Student: The target is a DUF86 domain-containing protein from Campylobacterota: MQKSRYLKTLSIFNMSNTHFNLQSLLEAIDKIDIYSQTFKTADDFHHDSKSFDASMMQFVVIGEIVTRLDEGYKQTHSTIPWQKVKNFRNIIAHDYFGIDADEIWSIIQNHLIPLRTDIKALLEEC

The starting minibinder is: SEFYTELLRELAPLIARLEREYDRAVDAGDEDGRRAVFFMLLDALESQVEAREMRHEARAAEAAQ

Predicted complex (target, then binder):
Amino acid sequence: MQKSRYLKTLSIFNMSNTHFNLQSLLEAIDKIDIYSQTFKTADDFHHDSKSFDASMMQFVVIGEIVTRLDEGYKQTHSTIPWQKVKNFRNIIAHDYFGIDADEIWSIIQNHLIPLRTDIKALLEEC
Amino acid sequence: SEFYTELLRELAPLIARLEREYDRAVDAGDEDGRRAVFFMLLDALESQVEAREMRHEARAAEAAQ
């Protein structure tokens, strides 16, 4: 009986942290959109060092948030490719000199919008 | 926790200073300096993510009392 109340309280704290982390994740995605939305090509984006590096920093933030997100939650919401999202930071944090600007641009153009939509849907479930 | 609140209070001006150092390195064409500050910013931002989560967790636990 005491264990049942403890587990229920712990579950409430985990959902509160999950909601907080999902909001933080959405904020980081939105920052990348803001930093990149005025550019028309990968080359133009890459050559604006402030916008490009600010975006790269947010990819690292995104990866850290996903790393810290509750593992049970990720397992029960596996339609989101959590490992792929986490891997964004690995490309940047380990190989900044070798970053392929076309690959980064493709991630922004093709993967961030669907991710943003999925994260918003998860926040509405909370 | 007061610890994570204090850490976040210290991280904010550190991040702001590193951002100014980054801007100076960009303006000076100092590529080595830009890269060094970029990685310092990454470390600070990762610390900020953890500290924000831990502060939230502590506040949520306090509110449940």
């Amino acid at each position: 009986m005491q264990k049942s109340r403890y587990l229920k309280t712990l579950s409430i704290f985990n959902m509160s942290n999950t909601h907080f982390n999902l909001q933080s994740l959405l904020e980081a995605i939105d920052k990348i959109d803001i930093y990149s939305q005025t550019f028309k090509t990968a080359d133009d984006f890459h050559h604006d060092s402030k916008s490009f590096d600010a975006s790269m920093m947010q990819f690292v933030v995104i990866g850290e948030i996903v790393t810290r997100l509750d593992e049970g939650y990720k397992q029960t919401h596996s339609t989101i490719p959590w490992q792929k999202v986490k891997n964004f930071r690995n490309i940047i944090a380990h190989d900044y000199f070798g970053i392929d600007a076309d690959e980064i641009w493709s991630i922004i153009q093709n993967h961030l919008i669907p991710l943003r939509t999925d994260i918003k849907a998860l926040l509405e479930e909370c | 926790s007061e610890f994570y609140t204090e850490l976040l209070r210290e991280l904010a001006p550190l991040i702001a200073r590193l951002e100014r150092e980054y801007d100076r390195a960009v303006d000076a064409g100092d590529e080595d300096g830009r890269r060094a500050v970029f990685f310092m910013l990454l470390d600070a931002l990762e610390s900020q993510v953890e500290a924000r989560e831990m502060r939230h967790e502590a506040r949520a636990a306090e509110a449940a009392q």

All structures and outcomes here are computed predictions, not experimental measurements.

Is Arg52→Tyr in the binder predicted to be a gain-of-affinity substitution?

Tutor: No, predicted affinity falls. Arg52, on the binder's second helix, lies against target Phe20 and forms a salt bridge with target Glu27. Tyrosine cannot supply that positive charge, which may explain the loss, but the mutant has no reliable modelled position to check.

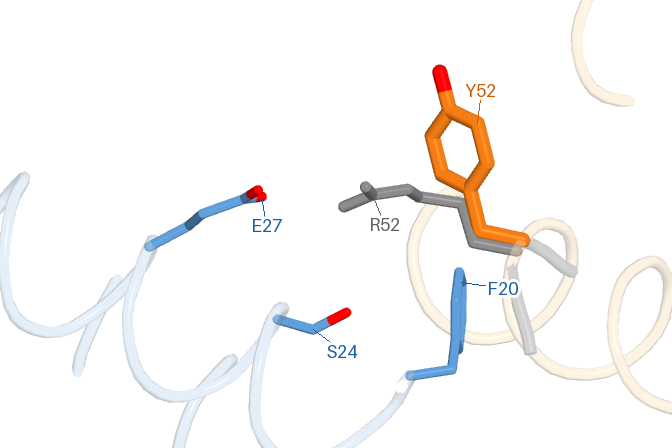
Arg52→Tyr near target Phe20 and Glu27, with the old side chain gray, the new one orange and target residues blue. In every panel, a dashed line is a polar contact in that particular model; a bond that most other predictions lack is treated as absent in the text.

Student: Does His56→Arg make this a weaker binder in the predictions?

Tutor: Yes, it is predicted to be far weaker. His56 hydrogen-bonds to the backbone and side chain of target Ser16 and rests against target Asn17 and Phe20. A long, charged arginine probably fits this spot poorly, though its placement is uncertain.

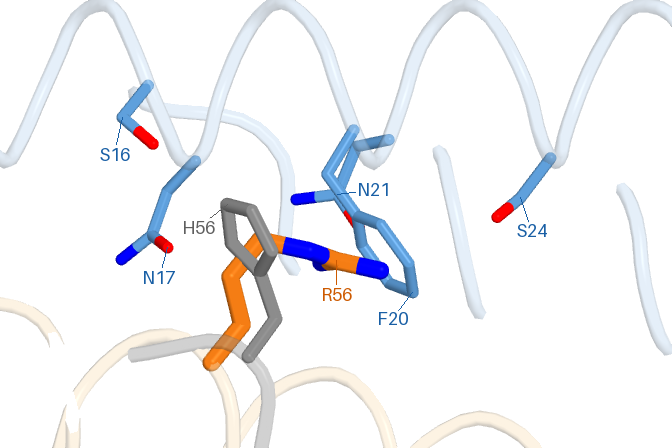
His56→Arg, overlaid on the earlier design's pose, near target Ser16, Asn17 and Phe20.

Student: Can you tell me whether Tyr22→Asn damages the interface?

Tutor: Yes, predicted binding suffers. From the binder's first helix, Tyr22 touches target Lys50 and Asp53 and hydrogen-bonds to Asp53 and the backbone of target Ser49. Asparagine may be too short to do the same, but the mutant complex is too uncertain to confirm that.

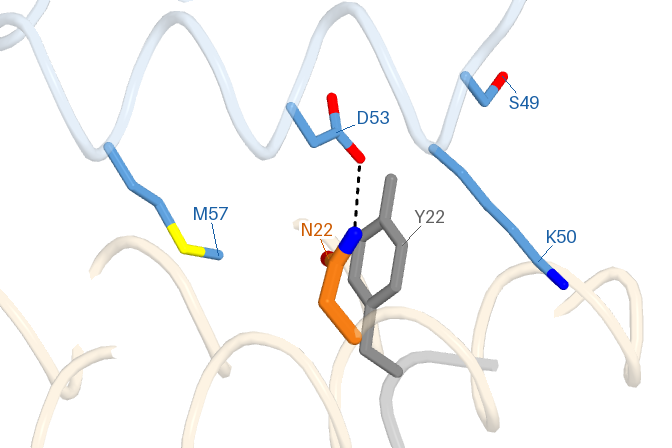
Tyr22→Asn near target Ser49, Lys50 and Asp53.

Student: Would you expect Glu46→Leu to loosen the binder's hold?

Tutor: No, the modelled hold tightens greatly. Glu46 touches target Val60 and forms a salt bridge with target Arg89, but sits near the like-charged target Glu64. Leucine gives up the bridge and settles against target Val60, Val61 and Glu64, while binder Val49 leaves Glu64. Relieving repulsion and covering nonpolar surface probably outweigh those losses. This mutant becomes the template, the design that further mutations build on.

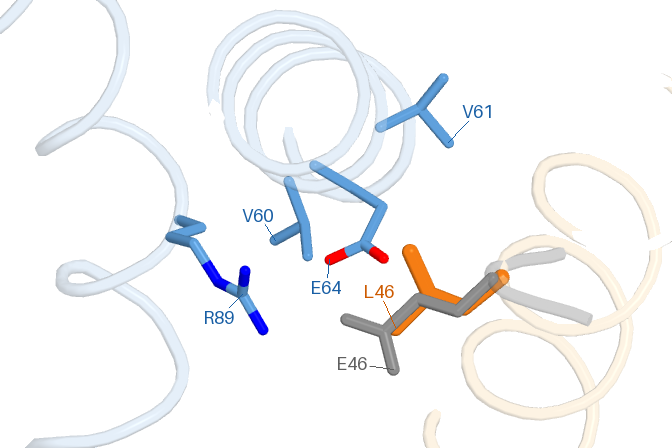
Glu46→Leu near target Val60, Val61, Glu64 and Arg89.

Student: Is the Phe38→Arg + Phe39→Val + Arg52→Gln mutant worth pursuing for binding?

Tutor: No, it is predicted to bind far worse. In the template, Phe38 nestles among target Asp53, Met56, Met57, Ile92 and Tyr96, Phe39 also touches Ile92, and Arg52 pairs with target Glu27. Putting a charge into that largely nonpolar patch could be costly, but with simultaneous mutations and no dependable structure, none can be singled out.

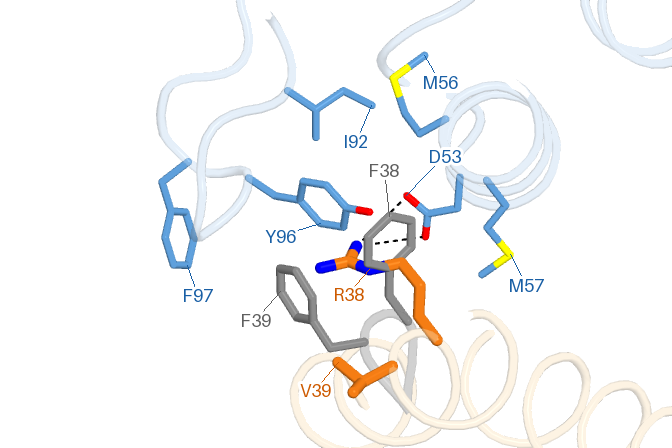
Phe38→Arg + Phe39→Val near target Met56, Met57, Ile92 and Tyr96.

Student: Does Arg35→Lys + Leu42→Phe + Glu50→Ser weaken predicted binding?

Tutor: Yes, the predicted loss is large. The template's Arg35 lies against target Phe97, its Leu42 against target Met57 and Val60, and its Glu50 forms a salt bridge with target Arg68. Phenylalanine might crowd the interface, and serine lacks the charge for that bridge. Both explanations are tentative, since the mutant cannot be placed reliably.

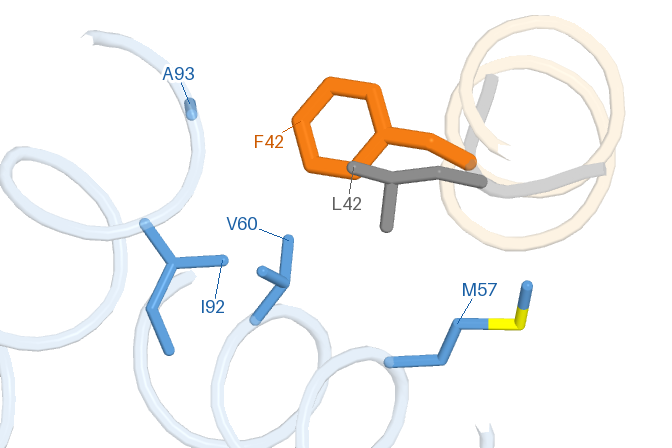
Leu42→Phe near target Met57, Val60 and Ile92.

Student: Can you tell me whether Leu42→Ile + Glu53→Gln + Ala60→Leu harms the interface?

Tutor: No, it is expected to benefit binding, and this mutant becomes the template. Ile42 keeps the contacts with target Met57 and Val60. Gln53 loses the salt bridge to target Arg68 but still touches it and hydrogen-bonds to target Asn21. Leu60 covers target Phe13, as alanine does, and also reaches target Ser16. Elsewhere, binder Leu46 loses target Val61. The larger side chain at 60 may help, but its effect is not isolated.

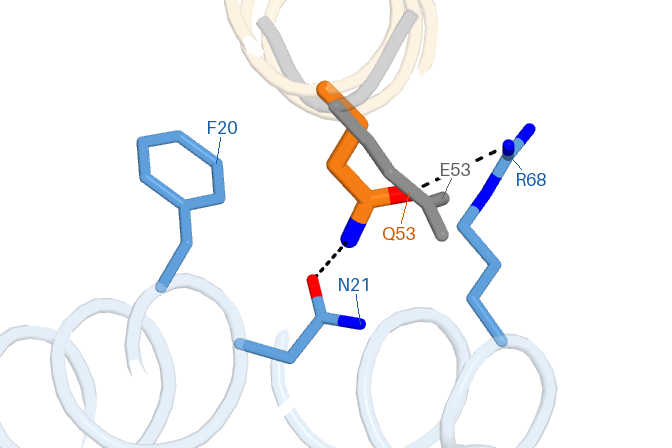
Glu53→Gln near target Phe20, Asn21 and Arg68.

Student: Would you expect Phe38→Leu + His56→Glu + Leu60→Glu to loosen the hold?

Tutor: Yes, the predicted hold loosens sharply. Leu38 misses target Met56, and Glu56 keeps only target Phe20, losing histidine's hydrogen bonds to target Ser16. Glu60 hydrogen-bonds to Ser16 but leaves target Phe13. Binder Arg34 also loses its hydrogen bond to target Tyr96, and binder Ile42 its contact with target Val60. The damage probably adds up along the helix.

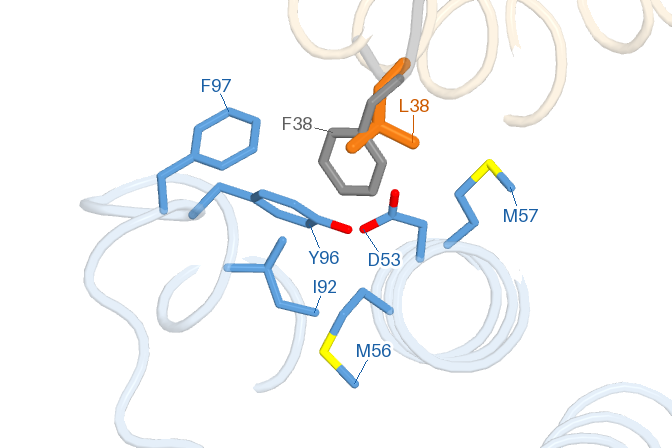
Phe38→Leu near target Asp53, Met56, Met57 and Tyr96.

Student: Is Arg34→Lys + Phe39→Arg + Leu45→Val worth pursuing?

Tutor: No, its computed binding is worse. Arg34 forms a salt bridge with target Asp53 and a hydrogen bond with target Tyr96, whereas lysine hydrogen-bonds to target Ser49 instead. Keeping a charge need not preserve its partners. Arg39 only grazes target Phe97, while Phe39 rests on Tyr96. Val45 still meets target Met57, but binder Phe38 and Ile42 lose target Met56 and Val60, respectively. Any of these losses could contribute.

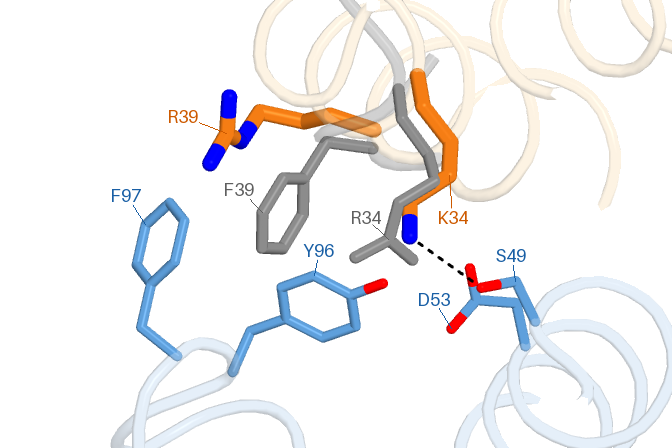
Arg34→Lys + Phe39→Arg near target Ser49, Asp53, Tyr96 and Phe97.

Student: Does Arg35→Lys + Ile42→Val + Val49→Arg bring a predicted gain in affinity?

Tutor: No, it reduces predicted affinity. Binder positions 35 and 42 keep their partners. Position 49 trades valine's contact with target Val61 for a hydrogen bond to target Asn21 and contact with target Ile65. Meanwhile, binder Glu50 leaves target Arg68 and approaches the like-charged target Glu64. That rearrangement may cost more than the new hydrogen bond returns.

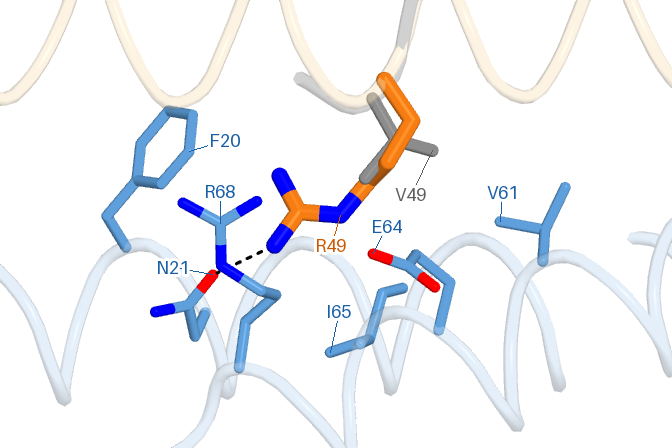
Val49→Arg near target Asn21, Val61 and Ile65.

Student: Does Arg35→Tyr + His56→Leu + Leu60→Phe make a weaker binder, as modelled?

Tutor: Yes, it is predicted to be weaker. Tyr35 keeps arginine's contacts with target Tyr96 and Phe97, Phe60 adds target Ile12, and binder Asp27 gains a salt bridge to target Lys50. Leu56 still touches target Asn17 and Phe20, but its side chain cannot hydrogen-bond to target Ser16, and binder Val49 loses target Val61. The added contacts apparently fail to make up for these losses.

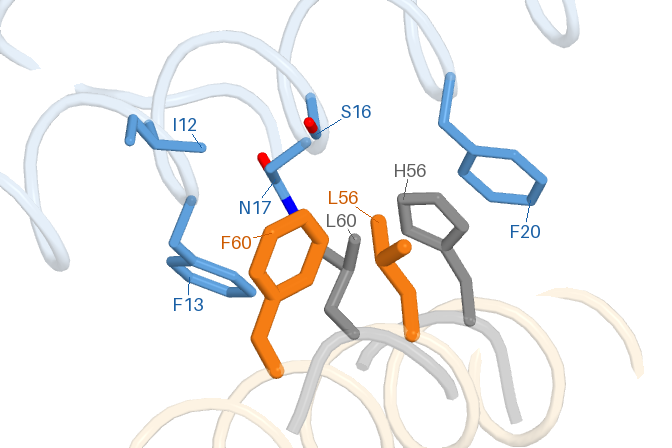
His56→Leu + Leu60→Phe near target Ile12, Phe13, Ser16 and Phe20.

Student: Could you tell me whether Arg34→Phe + Leu46→Glu + His56→Trp damages the interface?

Tutor: Yes, binding is expected to suffer badly. Phe34 lies against target Tyr96 and Phe97 but lacks the salt bridge to target Asp53. Glu46 again pairs with target Arg89 and sits close to target Glu64. Trp56 keeps the hydrogen bond to target Ser16's backbone and exchanges the one to its side chain for one to target Asn17. Binder Tyr22 also loses target Ser49 and Lys50. The earlier single mutation at 46 suggests that restoring glutamate explains part of the drop.

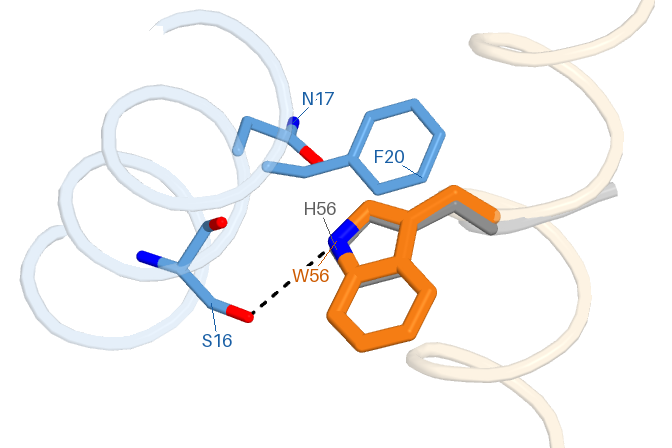
His56→Trp near target Ser16, Asn17 and Phe20.

Student: Would you expect Phe38→Leu + Gln53→Arg + His56→Glu to loosen the binder's grip?

Tutor: Yes, the modelled grip is much looser. Leu38 again misses target Met56, and Glu56 loses target Ser16 and Asn17. Arg53 gives up the hydrogen bond to target Asn21 and puts positive charge beside target Arg68. Both mutants containing Phe38→Leu + His56→Glu fare very poorly, which casts suspicion on the pair without separating its members.

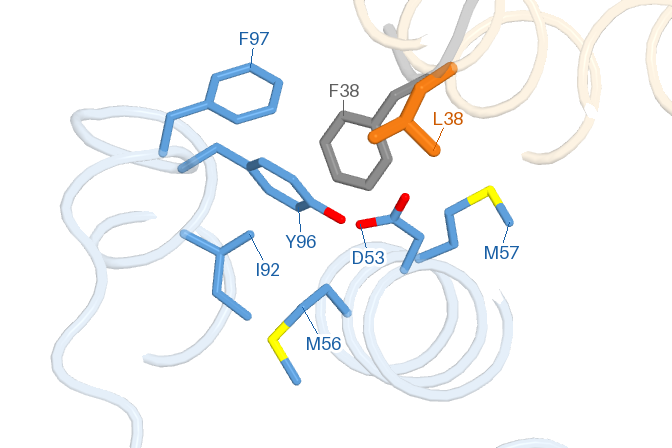
Phe38→Leu near target Met56, Met57, Ile92 and Tyr96.

Student: Is the Leu46→Tyr mutant worth pursuing for binding?

Tutor: No, predicted binding is far worse. Tyrosine keeps leucine's contacts with target Val60 and Glu64, and also touches and hydrogen-bonds to target Arg89, so the contacts do not explain the result. Since glutamate also reaches Arg89 and trails leucine, the site may prefer a moderately sized nonpolar side chain.

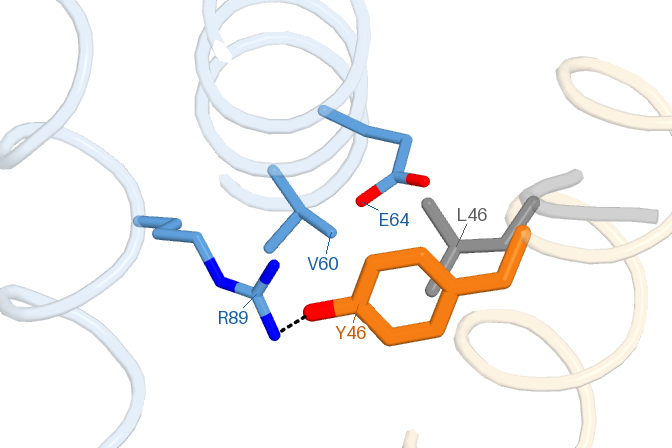
Leu46→Tyr near target Val60, Glu64 and Arg89.

Student: Is Leu60→Ile predicted to be a gain-of-affinity substitution?

Tutor: No, predicted affinity is about the same, and the template keeps leucine. Both side chains meet target Phe13 and Ser16, and isoleucine also touches target Asn17. Either branching pattern seems to serve here.

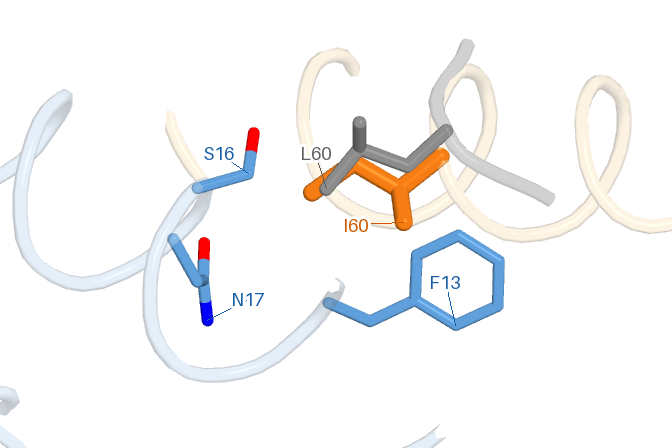
Leu60→Ile near target Phe13, Ser16 and Asn17.

Student: Does Gln53→Ser weaken binding in the predictions?

Tutor: No, predicted binding is essentially unchanged, and the template keeps glutamine. Gln53 hydrogen-bonds to target Asn21 and lies against target Arg68, while serine only brushes those residues and target Phe20. Glutamine's contacts therefore seem to add little.

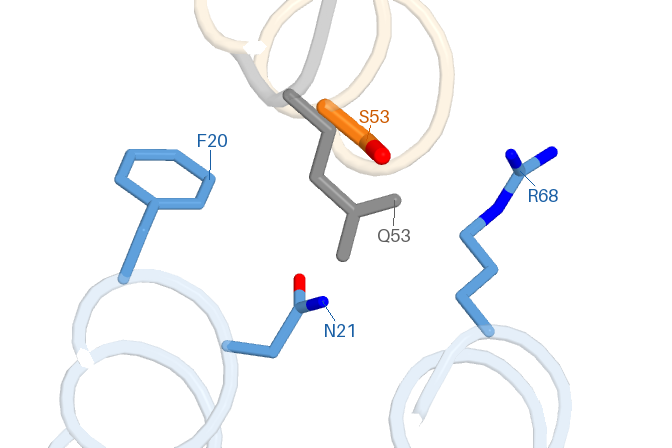
Gln53→Ser near target Phe20, Asn21 and Arg68.

Student: Which design comes out best overall?

Tutor: The one carrying Glu46→Leu and then Leu42→Ile + Glu53→Gln + Ala60→Leu. It is predicted to bind far better than the start, with a confidently modelled interface. Its sequence is: SEFYTELLRELAPLIARLEREYDRAVDAGDEDGRRAVFFMLIDALLSQVEARQMRHEARLAEAAQ

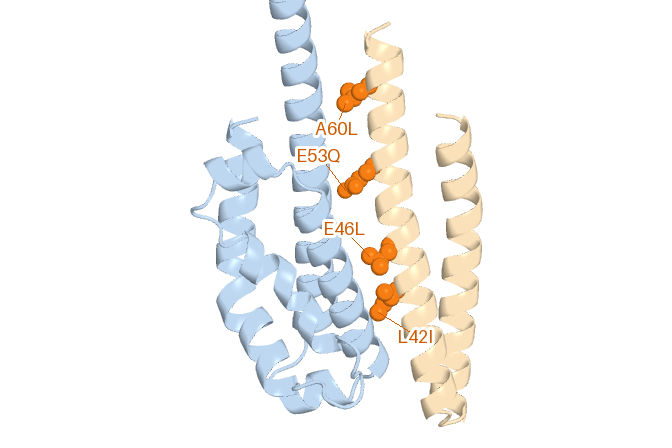
The final complex, with the target pale blue, the binder pale orange and side chains that differ from the start as orange spheres.

Student: What does this target want from a binder?

Tutor: The predictions favor a nonpolar face on the binder's second helix, where Phe38, Leu41, Ile42, Leu45, Leu46 and Val49 cover the target's Met56, Met57, Val60 and Val61. The clearest preference is at binder position 46, where leucine far outperforms glutamate and tyrosine.

Around that face, single mutants support the binder's Tyr22 beside target Ser49 and Asp53, its Arg52 against target Phe20, and especially its His56 hydrogen-bonding to target Ser16. Combined mutants suggest, less firmly, keeping binder Arg34 and Phe38. Binder position 60 accepts leucine or isoleucine over target Phe13, and position 53 accepts glutamine or serine.

The predictions argue against negative charge near target Glu64 and, more tentatively, against positive charge near target Arg68 or arginine within the nonpolar face. They also give no reason to favor a mutation merely because it adds a contact.